The target is a DUF1033 domain-containing protein from Carnobacterium.

Target sequence: MFQVIELQGEYEPWWFFDDWKEQISQIKTFEIFDEALIDYQKKFELLYNEFPSYQTKKQYLAAFWDDEQNEYCPECEDDIQLFHSVMLLKEYNVIE

Starting minibinder sequence: SKEKAEEAKEKLKKEIEENGYEDEALKKMIELAKAGKEYPAKEVIKELYNDPKFKKAALLIKKIIREQ

Co-folded model of the target and the binder:
């Protein structure tokens, strides 16, 4: 099973800090890799067209942001960078 | 960008000065920022992120790594 995961939160998806699942806004599950890849690519393209900055890791981990779009972090007592991310995983593991 | 990395370093320096972090914690944060290597830094940044006292510093160190 393959997962295409959308996230919004305080850090890029490849950090996988203990609370990373709290950033998840949508999960779509696929039996067929090519169908998951099409969905991942579609979501990547939408974010790529919306945000001026991005970074990728491995084949299917991407984070997008705008330096002007921040969110308040109560623990920080300051605004922090908001990230919009998409991942394609296999059995909830990073594809190398 | 190098400019954004330097901006984050200045914010980290200010955060350290304002919060009076112990010398050992300061040295660790600086070492992580200078190393810029994802793997050895990840577990330490995770521990800092999980502690509310150090969360902002953890995010600044992460930003320094991102912008190098």
């Amino acid at each position: 099973m393959f997962q295409v995961i959308e996230l919004q939160g305080e850090y890029e998806p490849w950090w996988f800090f203990d609370d990373w699942k709290e950033q998840i806004s949508q999960i779509k599950t696929f039996e067929i890799f090519d169908e998951a890849l099409i969905d991942y690519q579609k979501k990547f393209e939408l974010l790529y067209n919306e945000f001026p900055s991005y970074q990728t890791k491995k084949q299917y981990l991407a984070a997008f942001w705008d330096d002007e779009q921040n969110e308040y972090c109560p623990e920080c007592e300051d605004d922090i960078q908001l990230f919009h991310s998409v991942m394609l995983l296999k059995e909830y593991n990073v594809i190398e | 960008s190098k400019e954004k990395a330097e901006e984050a370093k200045e914010k980290l320096k200010k955060e350290i000065e304002e919060n009076g972090y112990e010398d050992e914690a300061l040295k660790k944060m600086i070492e992580l920022a200078k190393a810029g290597k994802e793997y050895p830094a990840k577990e330490v940044i995770k521990e800092l992120y999980n502690d509310p006292k150090f969360k902002k510093a953890a995010l600044l160190i992460k930003k320094i790594i991102r912008e190098q």

Every structure and binding effect described here is computed rather than measured.

If Y49K/K62L replaces the binder's Tyr49, which contacts target Glu10, Tyr11, Phe17 and Asp19, and its Lys62, which meets Tyr11, Trp15 and Glu12, is it worth keeping? Not especially; predicted binding barely changes, and the starting sequence remains the working design. Lys49 turns hydrogen bonds to target Glu10 and Asp19 into salt bridges, while Leu62 rests on Trp15 and Phe17 but gives up Tyr11 and the Glu12 salt bridge. Gains and losses may cancel.

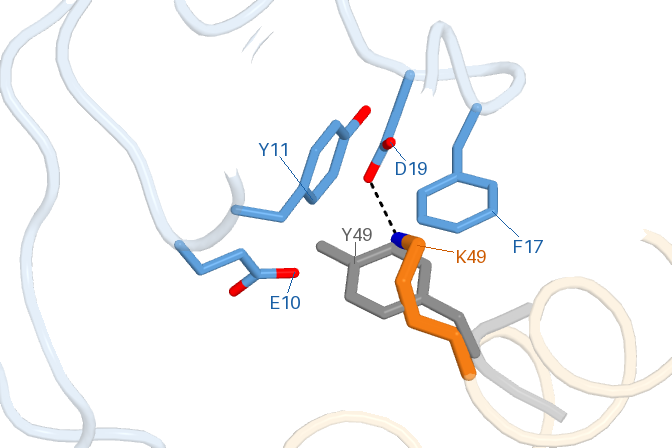
Y49K beside target Glu10, Tyr11, Phe17 and Asp19, with the old side chain gray, the new one orange and target residues blue. These views use one predicted model apiece and draw its polar contacts as dashes; only those that persist from model to model count as bonds in the text.

Could K11R/K56Q tighten the hold, given that binder Lys11 only grazes target Asp78, while binder Lys56 pairs with that acid and leans on Cys76? No, the predicted hold is far looser, and no reliable binding arrangement emerges. Losing a positive charge beside target Asp78 could contribute, but this round cannot separate the substitutions.

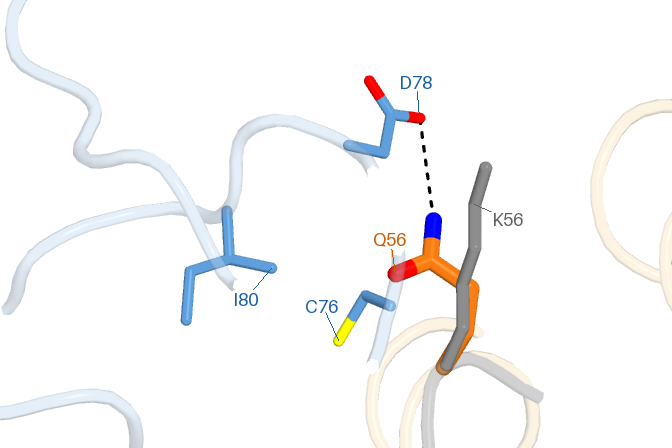
K56Q near target Cys76, Asp78 and Ile80.

Does Y49F/N50T/P52D gain or lose affinity, when binder Tyr49 hydrogen-bonds to target Glu10 and Asp19, binder Asn50 does so to Asp18, and binder Pro52 brushes Glu75? It loses a great deal of predicted affinity and finds no convincing placement. Phenylalanine lacks tyrosine's hydrogen-bonding hydroxyl, and aspartate brings negative charge toward an acidic surface; either could be costly.

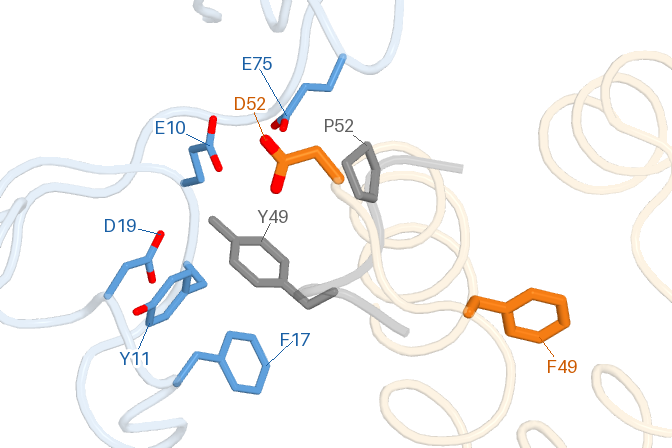
Y49F and P52D overlaid on the earlier pose, with target Glu10, Tyr11, Phe17, Asp19 and Glu75.

Would Y49N/K62H be worth adopting, at the price of binder Tyr49's bonds to target Glu10 and Asp19 and binder Lys62's salt bridge to Glu12? Not especially; modelled binding stays about level. The shorter Asn49 reaches only target Tyr11, while His62 hydrogen-bonds to Glu12 and nestles against Tyr11, Trp15 and Phe83. That aromatic contact may offset the lost polar links.

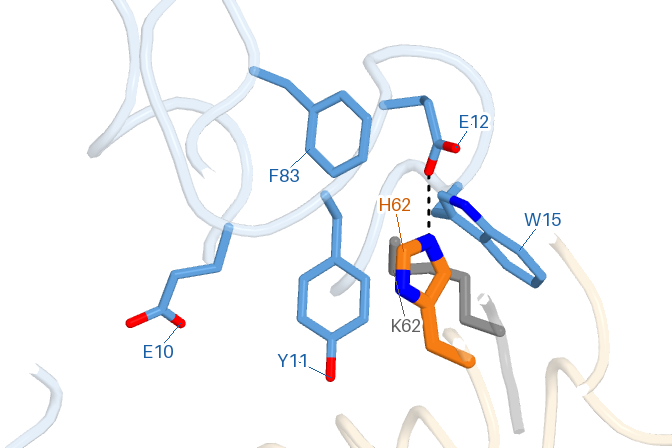
K62H among target Glu10, Tyr11, Glu12, Trp15 and Phe83.

Could K46Q/K62M strengthen the grip, where binder Lys46 lies on target Phe17 and pairs with Asp18, and binder Lys62 meets Tyr11, Trp15 and Glu12? Yes, the predicted hold is tighter, and this becomes the working design. Gln46 keeps target Phe17 and hydrogen-bonds to the backbone of Asp18, while Met62 touches Tyr11, Trp15 and Phe17. A flexible, nonpolar chain plausibly suits this aromatic cluster, though the substitutions share the credit.

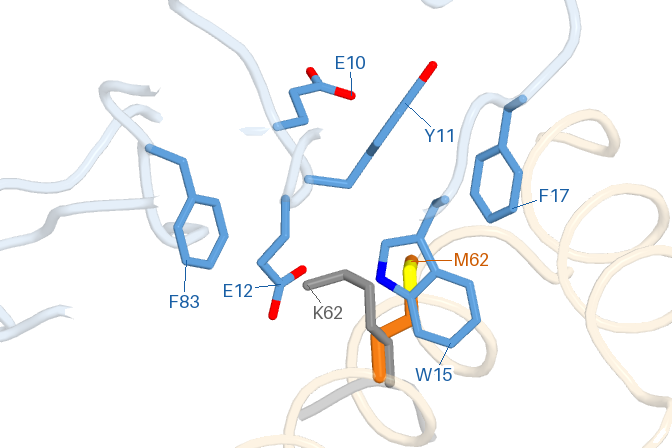
K62M with target Glu10, Tyr11, Glu12, Trp15, Phe17 and Phe83.

Does affinity rise or fall with K42R/K56Q/R66L, given that binder Lys42 bonds to the backbone of target Trp15 and Phe16, and binder Lys56 and Arg66 pair with Asp78 and Glu12 respectively? Neither; computed affinity is about the same. Arg42 keeps the backbone bonds, Gln56 hydrogen-bonds to target Asp78, and Leu66 lies against Glu12, Gln55, Trp65 and Phe83. K56Q is thus tolerable here, so it may not explain the second round by itself.

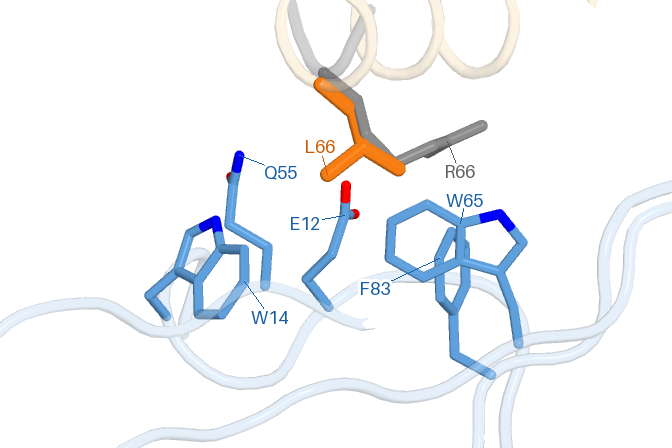
R66L beside target Glu12, Trp14, Gln55, Trp65 and Phe83.

Is K55V/M62F worth keeping, when binder Lys55 bridges target Glu10 and Glu75 and rests on Cys73 and Cys76, and binder Met62 sits in the aromatic cluster? No, predicted binding declines sharply, leaving no dependable model of the complex. Valine cannot form salt bridges, and a rigid phenyl ring may fit poorly where methionine can bend.

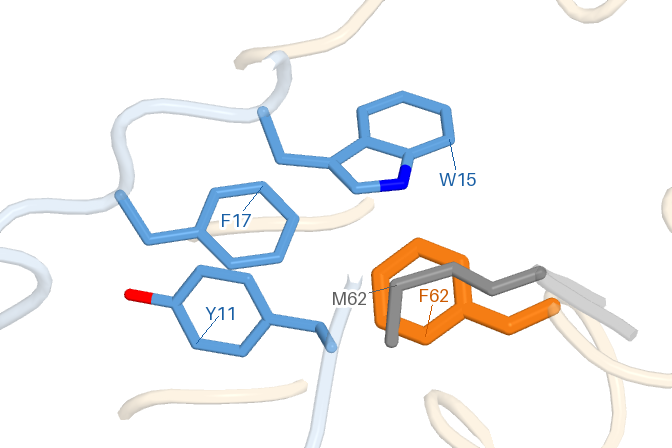
M62F near target Tyr11, Trp15 and Phe17.

Could K42L/L59F give a firmer hold, replacing binder Lys42, on the backbone of target Trp15 and Phe16, and binder Leu59, against Ile80? No, the modelled hold stays similar. Leu42 touches target Trp15 without hydrogen bonding, and Phe59 adds Glu10 and Cys76. Binder Lys55 meanwhile loses contact with both target cysteines, so the larger ring may simply redistribute the packing.

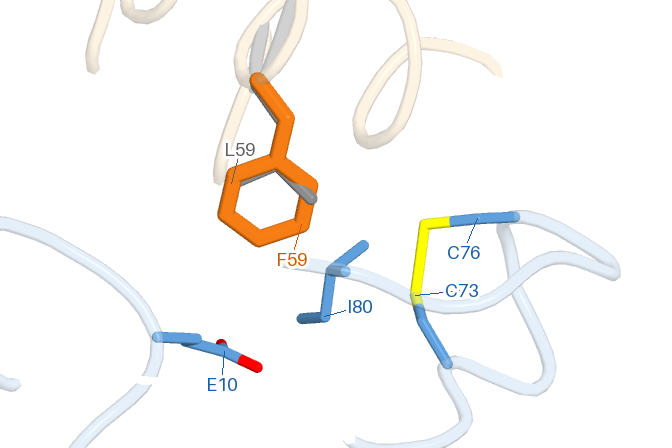
L59F with target Glu10, Cys73, Cys76 and Ile80.

Does K55H/K56R/E67R gain or lose affinity, with binder Lys55 paired to target Glu10 and Glu75, binder Lys56 to Asp78, and binder Glu67 skimming Trp65? Predicted affinity drops steeply, and the binder has no credible placement. Histidine is shorter than lysine and mostly uncharged, so broken salt bridges are a likely cause, although either arginine could contribute.

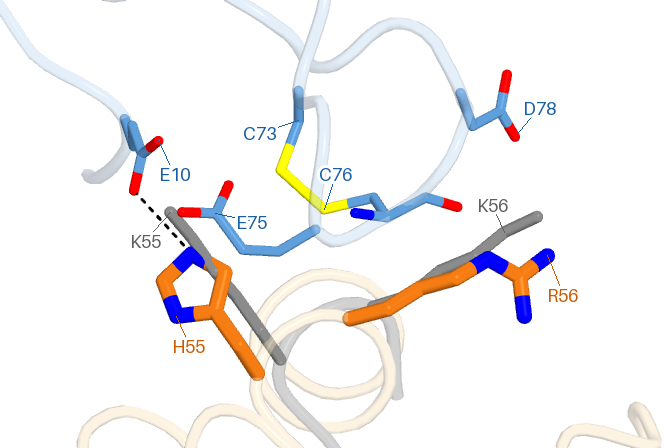
K55H and K56R near target Glu10, Cys73, Glu75, Cys76 and Asp78.

Would Y49K/L60A/E67N earn a place, given that binder Tyr49 touches target Glu10, Tyr11 and Phe17, while binder Leu60 and Glu67 have little or no target contact? Not especially; predicted binding hardly moves. Lys49 keeps the target's aromatic rings and exchanges the Glu10 hydrogen bond for an Asp19 salt bridge, apparently an even trade. Binder Ala60 and Asn67 make no lasting contact.

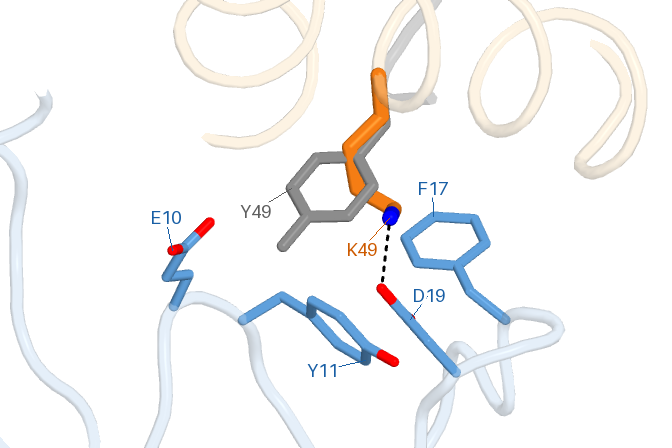
Y49K beside target Glu10, Tyr11, Phe17 and Asp19.

Could G36I/Y49R tighten the hold, changing binder Gly36, off the interface in the second helix, and Tyr49, on target Glu10, Tyr11 and Phe17? Yes, the computed hold is tighter, making this the working design. Arg49 forms salt bridges with both target Glu10 and Asp19 while lying against Tyr11 and Phe17. Its long chain and broad charged tip seem suited to acids flanking rings. Binder Ile36 stays off the target but may help by steadying its helix.

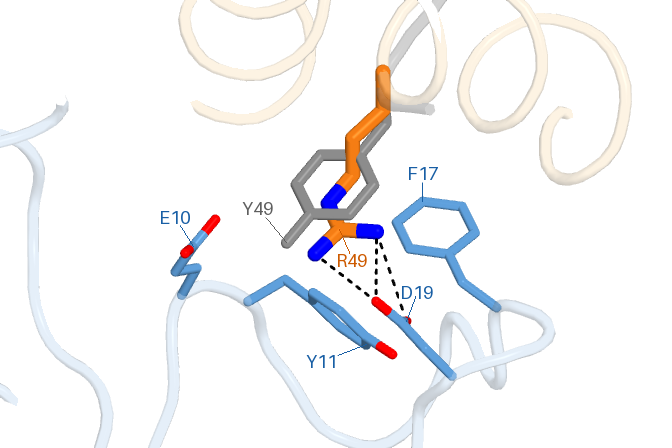
Y49R with target Glu10, Tyr11, Phe17 and Asp19.

Does E22S/E67N gain or lose affinity, when neither the binder's loop residue Glu22 nor its Glu67 steadily touches the target? Neither; expected affinity is essentially unchanged. The replacements also stay clear, and removing these negative charges brings no evident benefit against the acidic target.

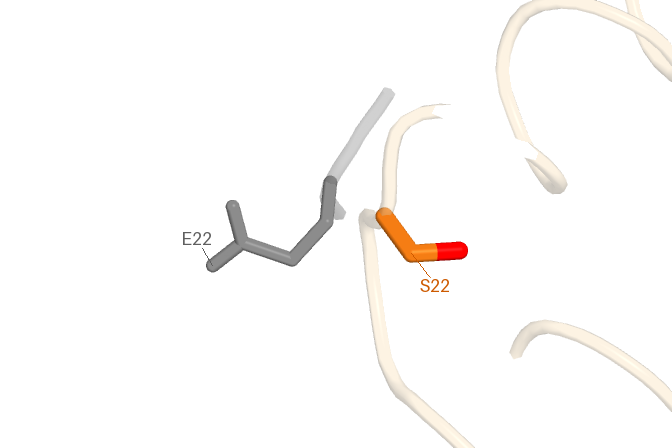
E22S, with no target residue close enough to draw.

Is P52Q/M62F worth adopting, with binder Pro52 at the fringe of target Glu75 and binder Met62 against Tyr11, Trp15 and Phe17? No, predicted binding declines greatly. The binder shifts position: its Phe62 lands on target Glu75 and Cys76, its Ile45 loses Trp15, and its Gln52 makes no stable contact. This second setback with M62F suggests a poor fit in the aromatic cluster, though losing proline may also alter the binder's loop.

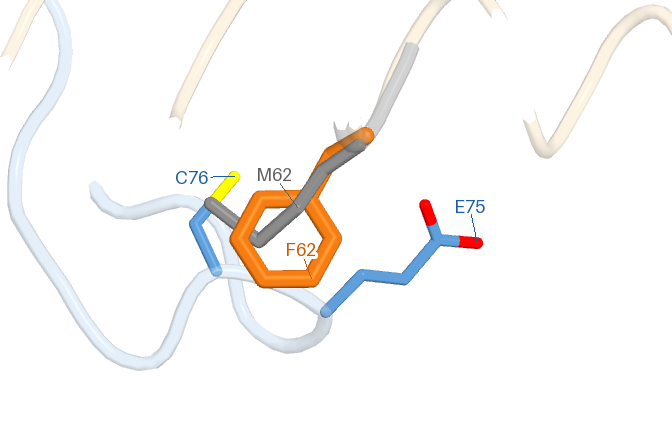
M62F near target Glu75 and Cys76, with the old binder overlaid on the new pose.

Could K56R/R66M improve the grip, where binder Lys56 pairs with target Asp78, and binder Arg66 pairs with Glu12 and lies on Trp65 and Phe83? No, the predicted hold is looser. Arg56 keeps target Cys76 but misses Asp78 despite its charge, and Met66 moves to Trp14, Trp15 and Lys57. Since leucine at binder position 66 is tolerated while staying on target Trp65 and Phe83, leaving those rings may matter more than losing the charge.

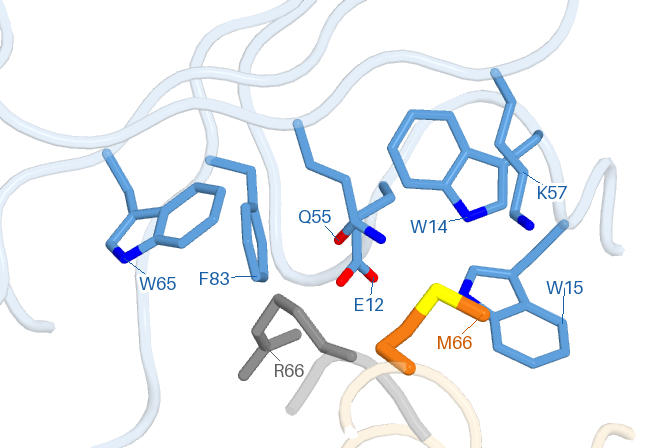
R66M with target Glu12, Trp14, Trp15, Gln55, Lys57, Trp65 and Phe83.

Does I45V/R49H/I65W raise or lower affinity, given that binder Ile45 covers target Trp15 and Phe17, binder Arg49 bridges Glu10 and Asp19, and binder Ile65 grazes Trp15? It lowers modelled affinity. Val45 keeps the same partners with a smaller side chain, and His49 hydrogen-bonds to target Glu10 but loses Asp19. The binder's new Trp65 reaches target Trp15 and Lys57, apparently without making up for the missing salt bridges.

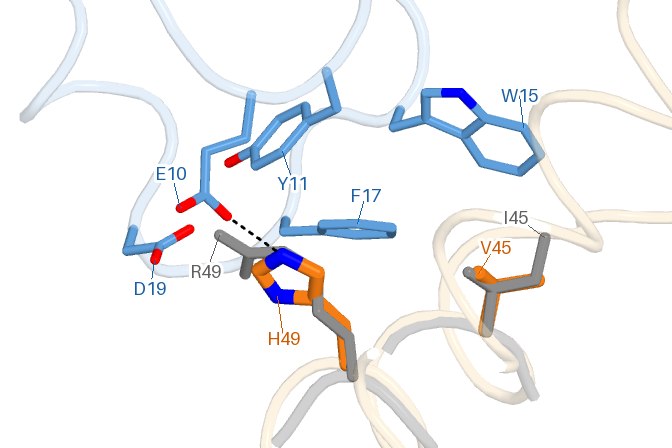
R49H and I45V beside target Glu10, Tyr11, Trp15, Phe17 and Asp19.

Would E22S/L26I/P40E be worth keeping, when binder Glu22 and Pro40, in loops, and Leu26, in the second helix, all lack steady target contact? Yes, predicted binding improves, and this becomes the working design. The new residues also stay off the target, while binder Lys42 gains contact with target Trp15 but loses Phe17, and binder Arg66 regains a backbone hydrogen bond with target Gln55. These small shifts do not clearly explain the gain; an effect on the binder's fold is possible.

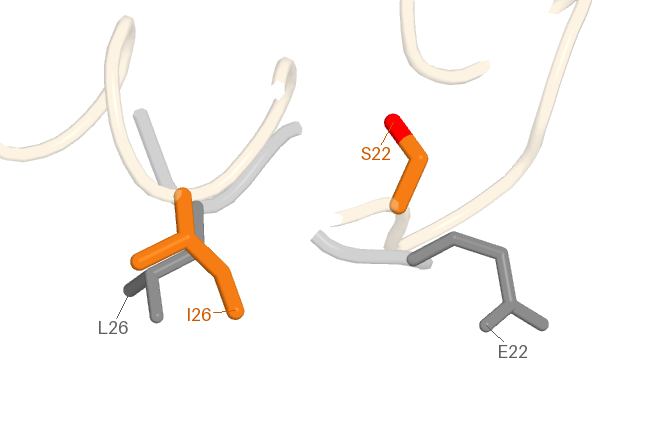
E22S and L26I, with no target residue near enough to draw.

Could R49N/K55L give a tighter hold, replacing binder Arg49, paired with target Glu10 and Asp19, and binder Lys55, paired with Glu10 and Glu75? No, the computed hold is much looser. Asn49 retains only target Phe17, and Leu55 only Cys76. Asparagine at binder position 49 is tolerated in the fourth round, with Lys55 present, so suspicion falls on losing that lysine or on removing both charges around target Glu10.

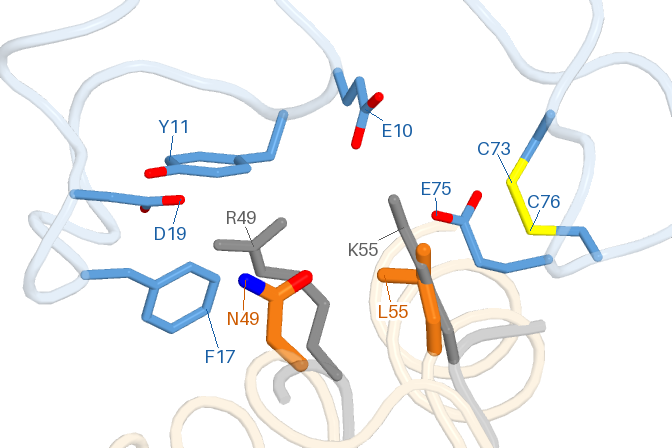
K55L and R49N with target Glu10, Tyr11, Phe17, Asp19, Cys73, Glu75 and Cys76.

Does M62W/R66N gain or lose affinity, with binder Met62 in the aromatic cluster and binder Arg66 on target Glu12, Gln55, Trp65 and Phe83? It loses heavily in predicted affinity. Trp62 contacts target Tyr11, Trp15 and Phe83 and hydrogen-bonds to Glu12, but Asn66 scarcely reaches the target. Salt bridges from binder Arg49 to target Glu10 and binder Lys56 to target Asp78 disappear, suggesting that the bulky ring or the shortened neighbor disturbs the wider fit.

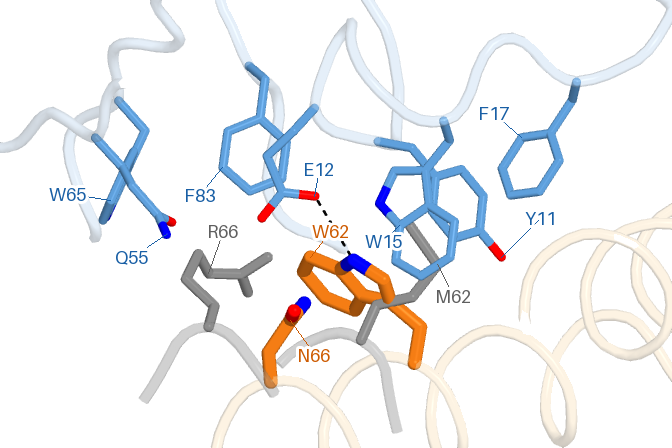
M62W and R66N among target Tyr11, Glu12, Trp15, Phe17, Gln55, Trp65 and Phe83.

Which design comes out best overall? It is the working design from the sixteenth round, carrying E22S/L26I/G36I/P40E/K46Q/Y49R/K62M. It is predicted to bind far better than the start, with a confidently modelled interface.

Final sequence: SKEKAEEAKEKLKKEIEENGYSDEAIKKMIELAKAIKEYEAKEVIQELRNDPKFKKAALLIMKIIREQ

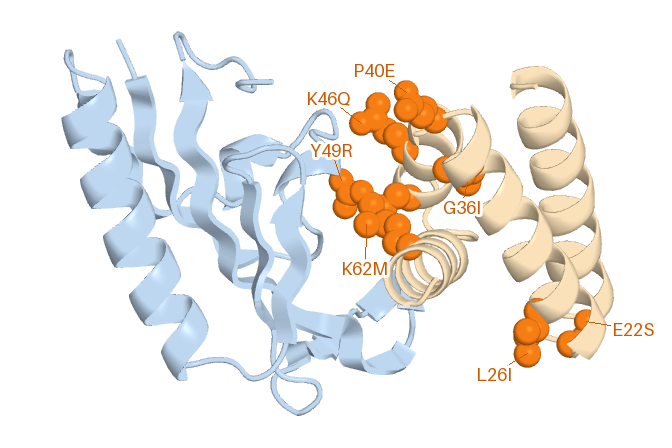
The final complex, with the target pale blue, the binder pale orange and side chains that differ from the start as orange spheres.

What does this target want from a binder? The predictions favor nonpolar packing surrounded by long, positively charged side chains, presented by the binder's third and fourth helices. Binder Ile45, Met62 and Ile65 cover the aromatic cluster of target Tyr11, Trp15 and Phe17, while binder Leu59 meets target Ile80. Binder Lys42 and Gln46 supply hydrogen bonds to the target's backbone at Trp15, Phe16 and Asp18.

Around that core, the models favor binder Arg49 for target Glu10 and Asp19, binder Lys55 for Glu10 and Glu75, and binder Lys56 for Asp78. Binder position 66 appears to need a side chain that stays on target Trp65 and Phe83, with arginine also pairing with Glu12.

The predictions argue against replacing binder Lys55, putting arginine at 56, or placing phenylalanine or tryptophan at 62. Because every round combines substitutions, these preferences are inferences from recurring patterns, and positions away from the interface may matter too.